User: What is the starting design, and how does it sit on its target?

Reply: It is a nanobody against a Bacillales transglycosylase, possibly just one domain of that protein.

Target: MINLVCNEGCGQEFILISYGTEIVKDDVERVGFSCPHCGKVYTAYYQNSVTKQLQEELAALQRKLRRGISAKQADSLDKRIRKTKRKLAAAMDDLRKEVEAG

Starting nanobody: EVQLLESGGGLVQPGGSLRLSCAASGRTSLINAMGWFRQAPGKGREFVATIFLIVDASYYGDSVKGRFTISRDNSKNTAYLQMNSLRAEDTAVYYCAASPRLIIPASGEEDYDYWGQGTQVTVSS

A model of the two together, with the target as the first chain:
Amino acid sequence: MINLVCNEGCGQEFILISYGTEIVKDDVERVGFSCPHCGKVYTAYYQNSVTKQLQEELAALQRKLRRGISAKQADSLDKRIRKTKRKLAAAMDDLRKEVEAG
Amino acid sequence: EVQLLESGGGLVQPGGSLRLSCAASGRTSLINAMGWFRQAPGKGREFVATIFLIVDASYYGDSVKGRFTISRDNSKNTAYLQMNSLRAEDTAVYYCAASPRLIIPASGEEDYDYWGQGTQVTVSS
């Protein structure tokens, strides 16, 4: 639970219990919340099938690195993790721009 | 595997400012978000702020919103907490925390896997 103030809307306080997910078009979802008093929407990020797949890949790679491995394997995973993070960041940024432009 | 080290705490007068730093070392590729919690004497840990390192998004607890700013320097694997307009109720031990998760801003201690030792901030006239 997080106590928030609706700074961009009605100015009233409210309690955020959990983030919600809402389909905005096709496979695109908005993750965020709304003020229960005035309905102002606050977006944390957008996601689609591509970003979700990259997030799953990243989680799997990070899980392998946490399990204890050889130094050579760890260096290889570090490089792949950083590459996957760059791909995910680009995909999320492209999605945000697309949704917010239109 | 990941170590977090806080610095920058100290004694400051009400209305003053401090900047906390949290340097991450080790397997920092495991970190997707960094955040700050604080614990005042006799109270539980309170969420202060978090920053997601991939999408560069920041979130704040209601008690510090507008006064505190979280930021990062990826070249140094470091997160910063700029604390302005400090009040007596901001007195606490401030803990840096790190999370491998990207899904939501994490306000609970259970969402953070790595923790620092804490740095004391005291706001007193």
């Amino acid at each position: 639970m997080i106590n928030l103030v609706c700074n961009e809307g009605c100015g009233q306080e409210f309690i955020l219990i959990s983030y919600g997910t809402e389909i905005v078009k096709d496979d695109v979802e908005r993750v965020g919340f709304s003020c229960p008093h005035c309905g102002k929407v606050y977006t944390a990020y957008y996601q689609n099938s591509v970003t979700k797949q990259l997030q799953e890949e990243l989680a799997a790679l990070q899980r392998k690195l946490r399990r204890g491995i050889s130094a050579k394997q760890a260096d290889s995973l570090d490089k792949r993790i950083r590459k996957t993070k760059r791909k995910l960041a680009a995909a999320m940024d492209d999605l945000r721009k697309e949704v917010e432009a239109g | 595997e990941v170590q977090l080290l806080e610095s920058g705490g100290g004694l400051v007068q009400p209305g003053g400012s401090l900047r906390l730093s949290c340097a991450a070392s080790g397997r920092t590729s495991l970190i997707n978000a960094m955040g700050w919690f604080r614990q005042a004497p006799g109270k539980g840990r309170e969420f202060v702020a978090t920053i997601f390192l991939i999408v560069d998004a920041s979130y704040y607890g209601d008690s510090v919103k507008g006064r505190f700013t979280i930021s990062r320097d990826n070249s140094k694997n470091t997160a910063y907490l700029q604390m302005n307009s400090l009040r007596a109720e901001d007195t606490a031990v401030y803990y840096c925390a790190a999370s491998p998760r990207l899904i939501i801003p994490a306000s609970g201690e259970e969402d953070y896997d790595y923790w620092g030792q804490g740095t004391q901030v005291t706001v007193s006239s």

Numbering runs sequentially along each chain, without an antibody scheme. The binder's CDR1 loop lies against a helical face that includes the target's Gln62, Asp78 and Lys85. CDR2 covers a nearby hydrophobic patch, and CDR3 reaches toward the target's strands. All structures and outcomes here are computed, with effects judged by comparing predicted interfaces, and none is measured.

User: What happens with the binder changes Ser29→Arg and Leu102→Tyr?

Reply: Ser29 hydrogen-bonds to the target's Asp78 and, through its backbone, to Gln62 and Lys85. Leu102 rests on the target's Gln55. The variant is predicted to bind worse, so the start stays. It has no reliable placement, but arginine may be too large for serine's polar niche.

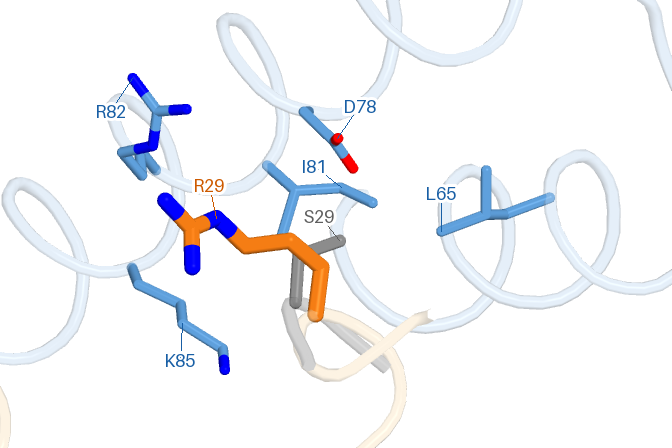
Ser29→Arg near the target's Asp78, Arg82 and Lys85, with the old side chain gray, the new one orange and target residues blue. Throughout, dashed lines are the polar contacts of just the one model drawn; the discussion ignores those that don't recur across predictions.

User: How about Arg27→Val, Asn32→Val and Pro105→Tyr?

Reply: Arg27 forms salt bridges with the target's Asp75 and Asp78, Asn32 hydrogen-bonds to its Gln62 and Lys85, and Pro105 lies against its Tyr19. Computed binding goes down, and the pose is uncertain. Valine's side chain offers neither charge nor hydrogen bonds, which may account for the loss.

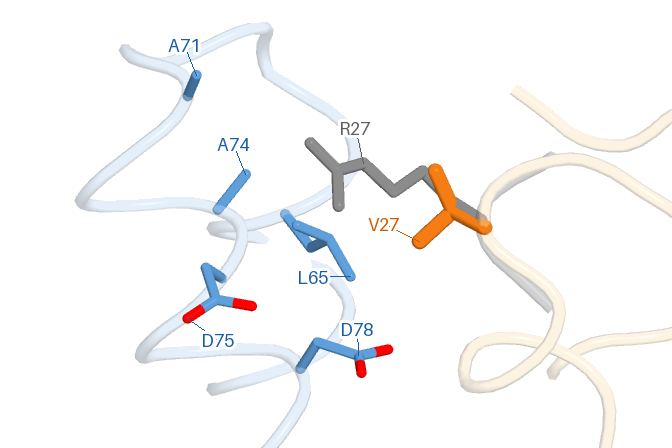
Arg27→Val beside the target's Asp75 and Asp78.

User: And Ile31→Asp with Ile54→Ala?

Reply: Ile31's backbone bonds to the target's Lys85, while Ile54 nestles against its Lys85, Leu88 and Ala89. This is a predicted loss, with no dependable pose. Alanine would plausibly leave that hydrophobic patch underfilled.

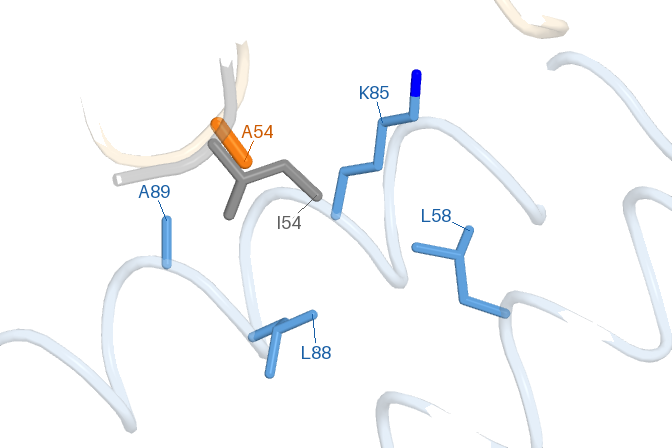
Ile54→Ala, overlaid on the earlier pose, near the target's Lys85, Leu88 and Ala89.

User: What do Arg27→Leu, Leu30→Phe and Ile31→Gln do?

Reply: All lie in CDR1, where Arg27 pairs with the target's aspartates, Leu30 contacts its Gln62, Leu65 and Arg66, and Ile31 bonds to its Lys85. Together they are predicted to weaken binding. The placement is too uncertain to read, though removing Arg27's charge is again a possible cause.

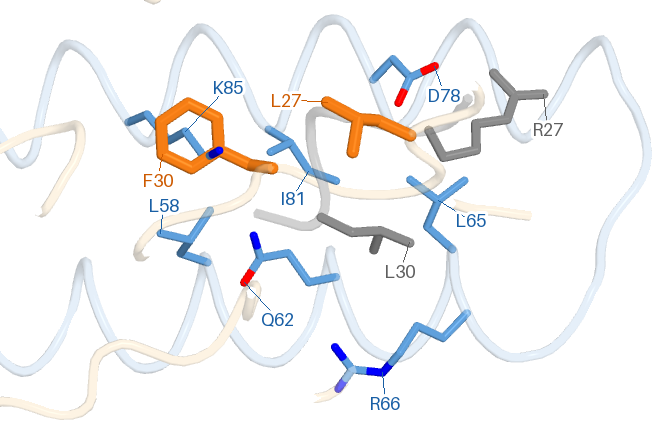
Leu30→Phe and Arg27→Leu, overlaid on the earlier pose, near the target's Gln62, Leu65, Arg66 and Asp78.

User: What about Val55→Thr, Ile103→Leu and Ser107→Ile?

Reply: Val55 touches the target's Met92, Ile103's backbone bonds to its Tyr45, and Ser107 meets its Ile2. The variant is predicted to bind far better and becomes the best design so far, carrying all three changes forward.

Thr55 keeps the Met92 contact, Leu103 has no consistent partner, and Ile107 sits against Ile2, probably a better hydrophobic match than serine. The pose also shifts: the binder's framework gains a hydrogen bond to the target's Val5 and a salt bridge to its Glu8, while Arg27 lets go of Asp75. No single change can take the credit.

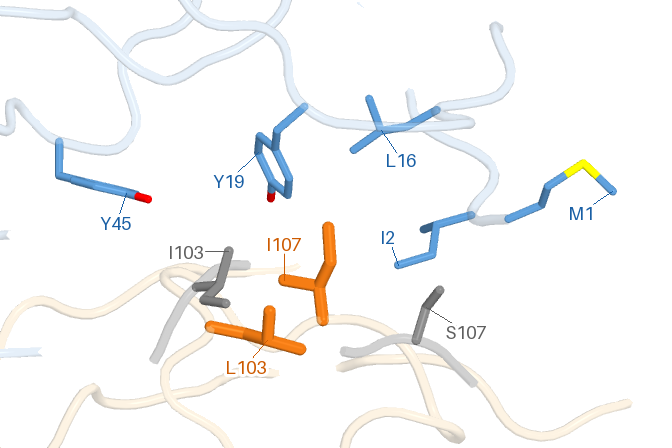
Ile103→Leu and Ser107→Ile near the target's Ile2, Tyr19 and Tyr45.

User: From there, what do Ile54→Tyr and Ile107→Ser do?

Reply: Ile54 covers the target's Leu88 patch, and Ile107 contacts its Ile2. Computed binding drops sharply, so neither change is kept. No trustworthy pose emerges. Tyrosine may fit the patch poorly, and serine gives up hydrophobic surface.

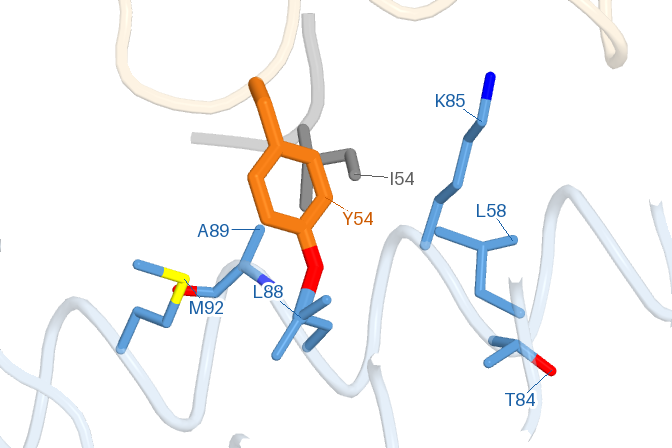
Ile54→Tyr near the target's Lys85, Leu88 and Ala89.

User: And Ser29→Lys, Leu102→Pro and Ile104→Tyr?

Reply: Ser29 holds its CDR1 hydrogen bonds. Leu102 now lies across the target's Gln55, Leu58 and Ala59, and Ile104 against its Tyr45 and Met92. The predicted loss is large, and the binder has no settled position. Lysine may crowd the serine site, and proline could distort CDR3.

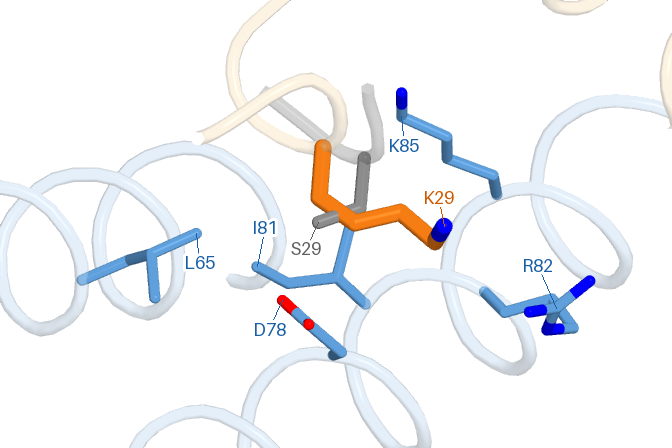
Ser29→Lys among the target's Asp78, Arg82 and Lys85.

User: How does Pro100→Leu with Leu103→Tyr fare?

Reply: Pro100 only grazes the target's Gln62 and Arg66, and Leu103 has no lasting contact. The pair is predicted to strengthen binding greatly, and both changes enter the best design so far.

Leu100 leans on the target's Arg66. Tyr103 covers its Gln55 and Ala59 and makes a backbone hydrogen bond to its Tyr45. The pose moves, giving up the framework's recent links to Val5 and Glu8, but Arg27 regains Asp75 and the binder's Thr28 bonds to the target's Arg82. The larger side chains probably fill loosely packed space, though their shares cannot be separated.

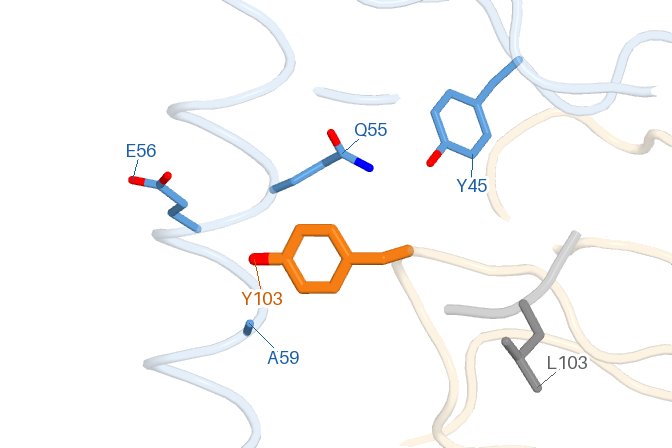
Leu103→Tyr near the target's Tyr45, Gln55 and Ala59, with the old binder overlaid on the new pose.

User: What follows from Tyr59→Leu and Tyr103→Ala?

Reply: Tyr59 in CDR2 rests on the target's Phe33 and Tyr42 and hydrogen-bonds to the backbone of its Thr43 and Ala44. Tyr103 covers its Gln55 and Ala59. This variant is predicted to bind much worse and is set aside. Leu59 touches Ile2, Leu4 and Phe33 without those bonds, while Ala103 keeps only its backbone bond to Tyr45. Both aromatic side chains may matter.

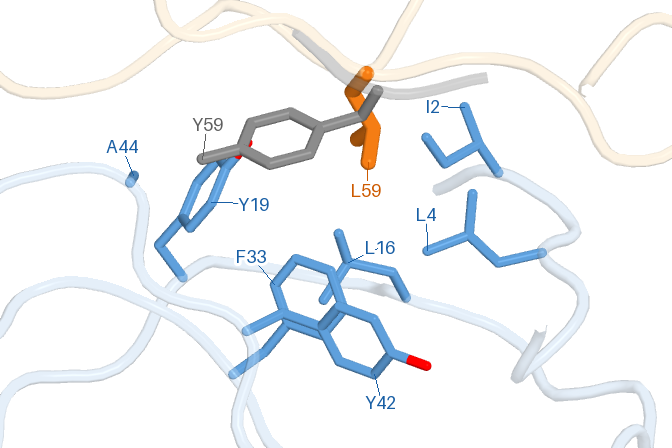
Tyr59→Leu near the target's Ile2, Leu4, Phe33 and Tyr42.

User: What about Ile31→Arg, Tyr59→Val and Tyr103→Asn?

Reply: Ile31 bonds to the target's Lys85, Tyr59 grips its strands, and Tyr103 spans its Tyr45, Gln55 and Ala59. Computed binding falls steeply. Arg31 retains the backbone bond, but Val59 finds no steady partner. Asn103 bonds to Tyr45 and Gln55, which apparently cannot offset the packing lost across the variant.

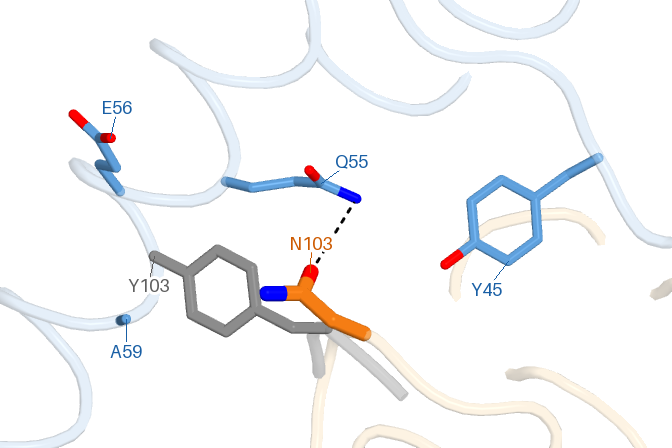
Tyr103→Asn beside the target's Tyr45, Gln55 and Ala59.

User: And Leu30→Thr, Tyr59→His and Leu102→Met?

Reply: Leu30 contacts the target's Gln62, Leu65 and Arg66, Tyr59 its strands, and Leu102 its Gln55, Leu58 and Ala59. The result is a large predicted loss. Met102 keeps the same partners, but Thr30 loses Gln62 and His59 touches only Leu4, making those two the likelier causes. Like leucine and valine, histidine fails to reproduce Tyr59's hydrogen bonds.

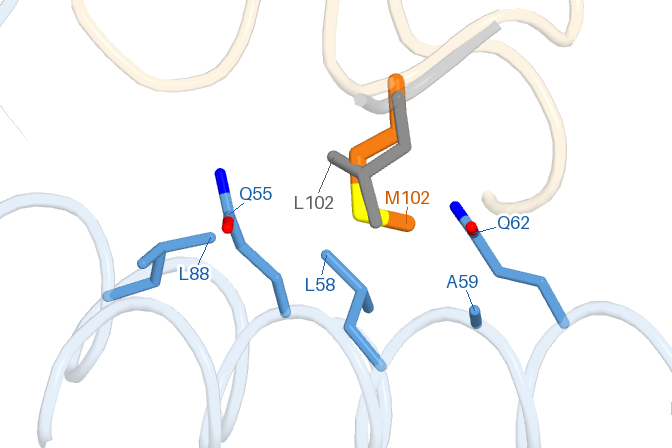
Leu102→Met against the target's Gln55, Leu58 and Ala59.

User: What do Phe52→Asp, Tyr103→Leu and Ile107→Val do?

Reply: Phe52 and Tyr103 both meet the target's Tyr45, and Ile107 touches its Ile2 and Tyr19. The changes are predicted to weaken binding greatly. Asp52 has no stable contact, Val107 reaches only Ile2, and Leu103 lies against Tyr45, Gln55 and Met92 without the backbone bond. Replacing a ring with a charge likely suits this hydrophobic area poorly.

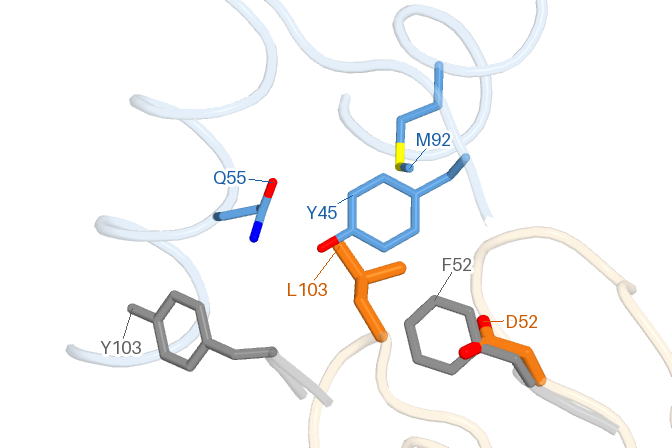
Tyr103→Leu and Phe52→Asp near the target's Tyr45, Gln55 and Met92, with the old binder overlaid on the new pose.

User: How about Ser29→Arg with Gly108→Ala?

Reply: Ser29 bonds to the target's Asp78 and touches its Ile81 and Arg82, while Gly108 just brushes its Ile2. Computed binding goes far down. Ala108 has no regular partner. Arg29 keeps the backbone bonds but loses the hydrogen bond to Asp78 and puts positive charge near Arg82. Neighboring Arg27 and Thr28 lose their bonds to Asp75 and Arg82, suggesting that bulk disturbs the loop.

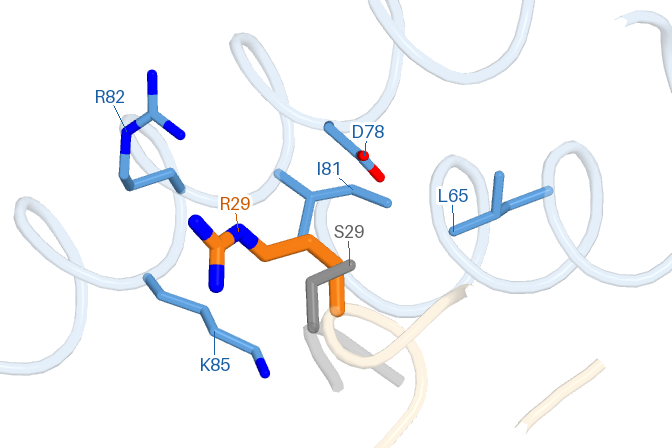
Ser29→Arg among the target's Asp78, Ile81 and Arg82.

User: And Leu30→Asp with Pro105→Phe?

Reply: Leu30 contacts the target's Gln62, Leu65 and Arg66, and Pro105 its Tyr19 and Tyr45. The variant is predicted to bind far worse. Asp30 gains a salt bridge to Arg66 but loses Gln62. Phe105 keeps Tyr19 and trades Tyr45 for Phe33, Thr43 and Ala44. The new contacts may not repay the loss of leucine's fit or proline's rigidity.

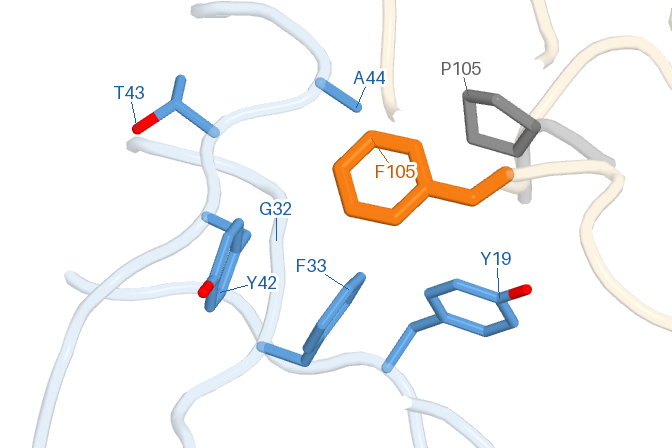
Pro105→Phe near the target's Tyr19, Phe33 and Ala44, with the old binder overlaid on the new pose.

User: What happens with Ala57→Thr, Tyr103→Leu and Gly108→Ala?

Reply: Ala57 sits against the target's Ala44, Tyr103 against its Gln55 and Ala59, and Gly108 at the edge of its Ile2. A large predicted loss follows. Neither Thr57 nor Leu103 holds a contact, and Ala108 only skims Met1. The binder's Phe52 also leaves the target's Tyr45, so packing probably loosens across this region.

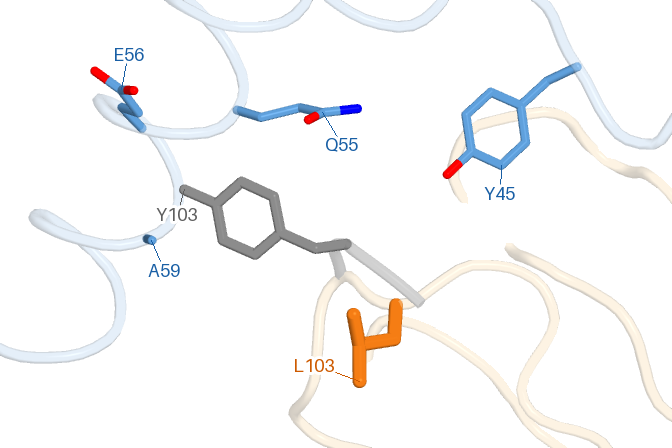
Tyr103→Leu near the target's Tyr45, Gln55 and Ala59.

User: And Arg101→Ala, Tyr103→Leu and Gly108→Glu?

Reply: Arg101 has no steady partner, Tyr103 bonds to the target's Tyr45, and Gly108 hardly reaches its Ile2. Computed binding declines sharply. Ala101 stays free, Glu108 bonds to the backbone of the target's Met1, and Leu103 touches Tyr45, Gln55 and Met92 but lacks the backbone bond. Each variant reverting to Leu103 loses, which points toward tyrosine, although other changes always accompany it.

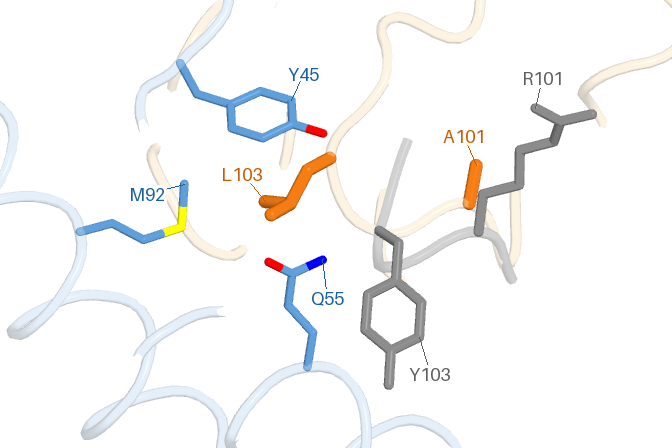
Tyr103→Leu and Arg101→Ala with the target's Tyr45, Gln55 and Met92, the old binder overlaid on the new pose.

User: What about Ser29→Leu with Ala57→Thr?

Reply: Ser29 hydrogen-bonds to the target's Asp78, and Ala57 contacts its Ala44. The pair is predicted to bind much worse. Leu29 keeps the backbone bonds but cannot bond to Asp78 through its side chain, and Thr57 scarcely touches Ala44. Arg27 and Thr28 again lose their bonds to Asp75 and Arg82. Since leucine is neutral, size or the missing hydroxyl explains position 29 better than charge alone.

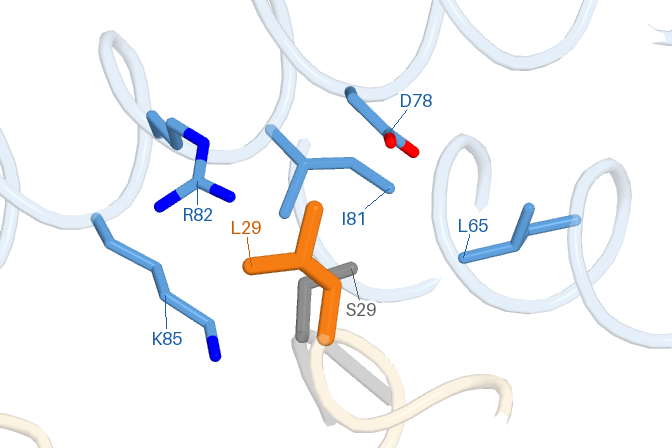
Ser29→Leu among the target's Asp78, Ile81 and Arg82.

User: Which design is best overall, and what does this target want?

Reply: The best carries Val55→Thr, Pro100→Leu, Ile103→Tyr and Ser107→Ile. It is predicted to bind far better than the start, with a confidently modelled interface.

Final nanobody: EVQLLESGGGLVQPGGSLRLSCAASGRTSLINAMGWFRQAPGKGREFVATIFLITDASYYGDSVKGRFTISRDNSKNTAYLQMNSLRAEDTAVYYCAASLRLYIPAIGEEDYDYWGQGTQVTVSS

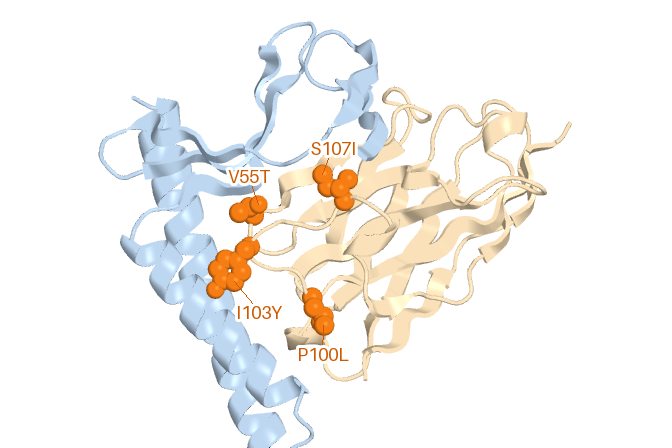
The whole final complex, with the target pale blue, the binder pale orange and side chains that differ from the start as orange spheres.

On the target's helices, the predictions favor a positive binder Arg27 facing Asp75, a small hydroxyl-bearing Ser29 at Asp78, and aliphatic Leu30 and Ile54 against Leu65 and Leu88. In CDR3, they favor Leu100 on the target's Arg66, Leu102 on its Leu58, and an aromatic Tyr103 over its Gln55 and Ala59.

Toward the target's strands, they favor the binder's Tyr59 for both packing and hydrogen bonding, Phe52 and Thr55 against Tyr45, a compact Ala57 at Ala44, Pro105 against Tyr19, and hydrophobic Ile107 on Ile2.

Because every variant combines changes, these preferences are inferences. The predictions argue against bulk at binder position 29, replacing either Tyr59 or Tyr103, and trading well-fitted hydrophobic side chains for charged ones, even when a new salt bridge appears.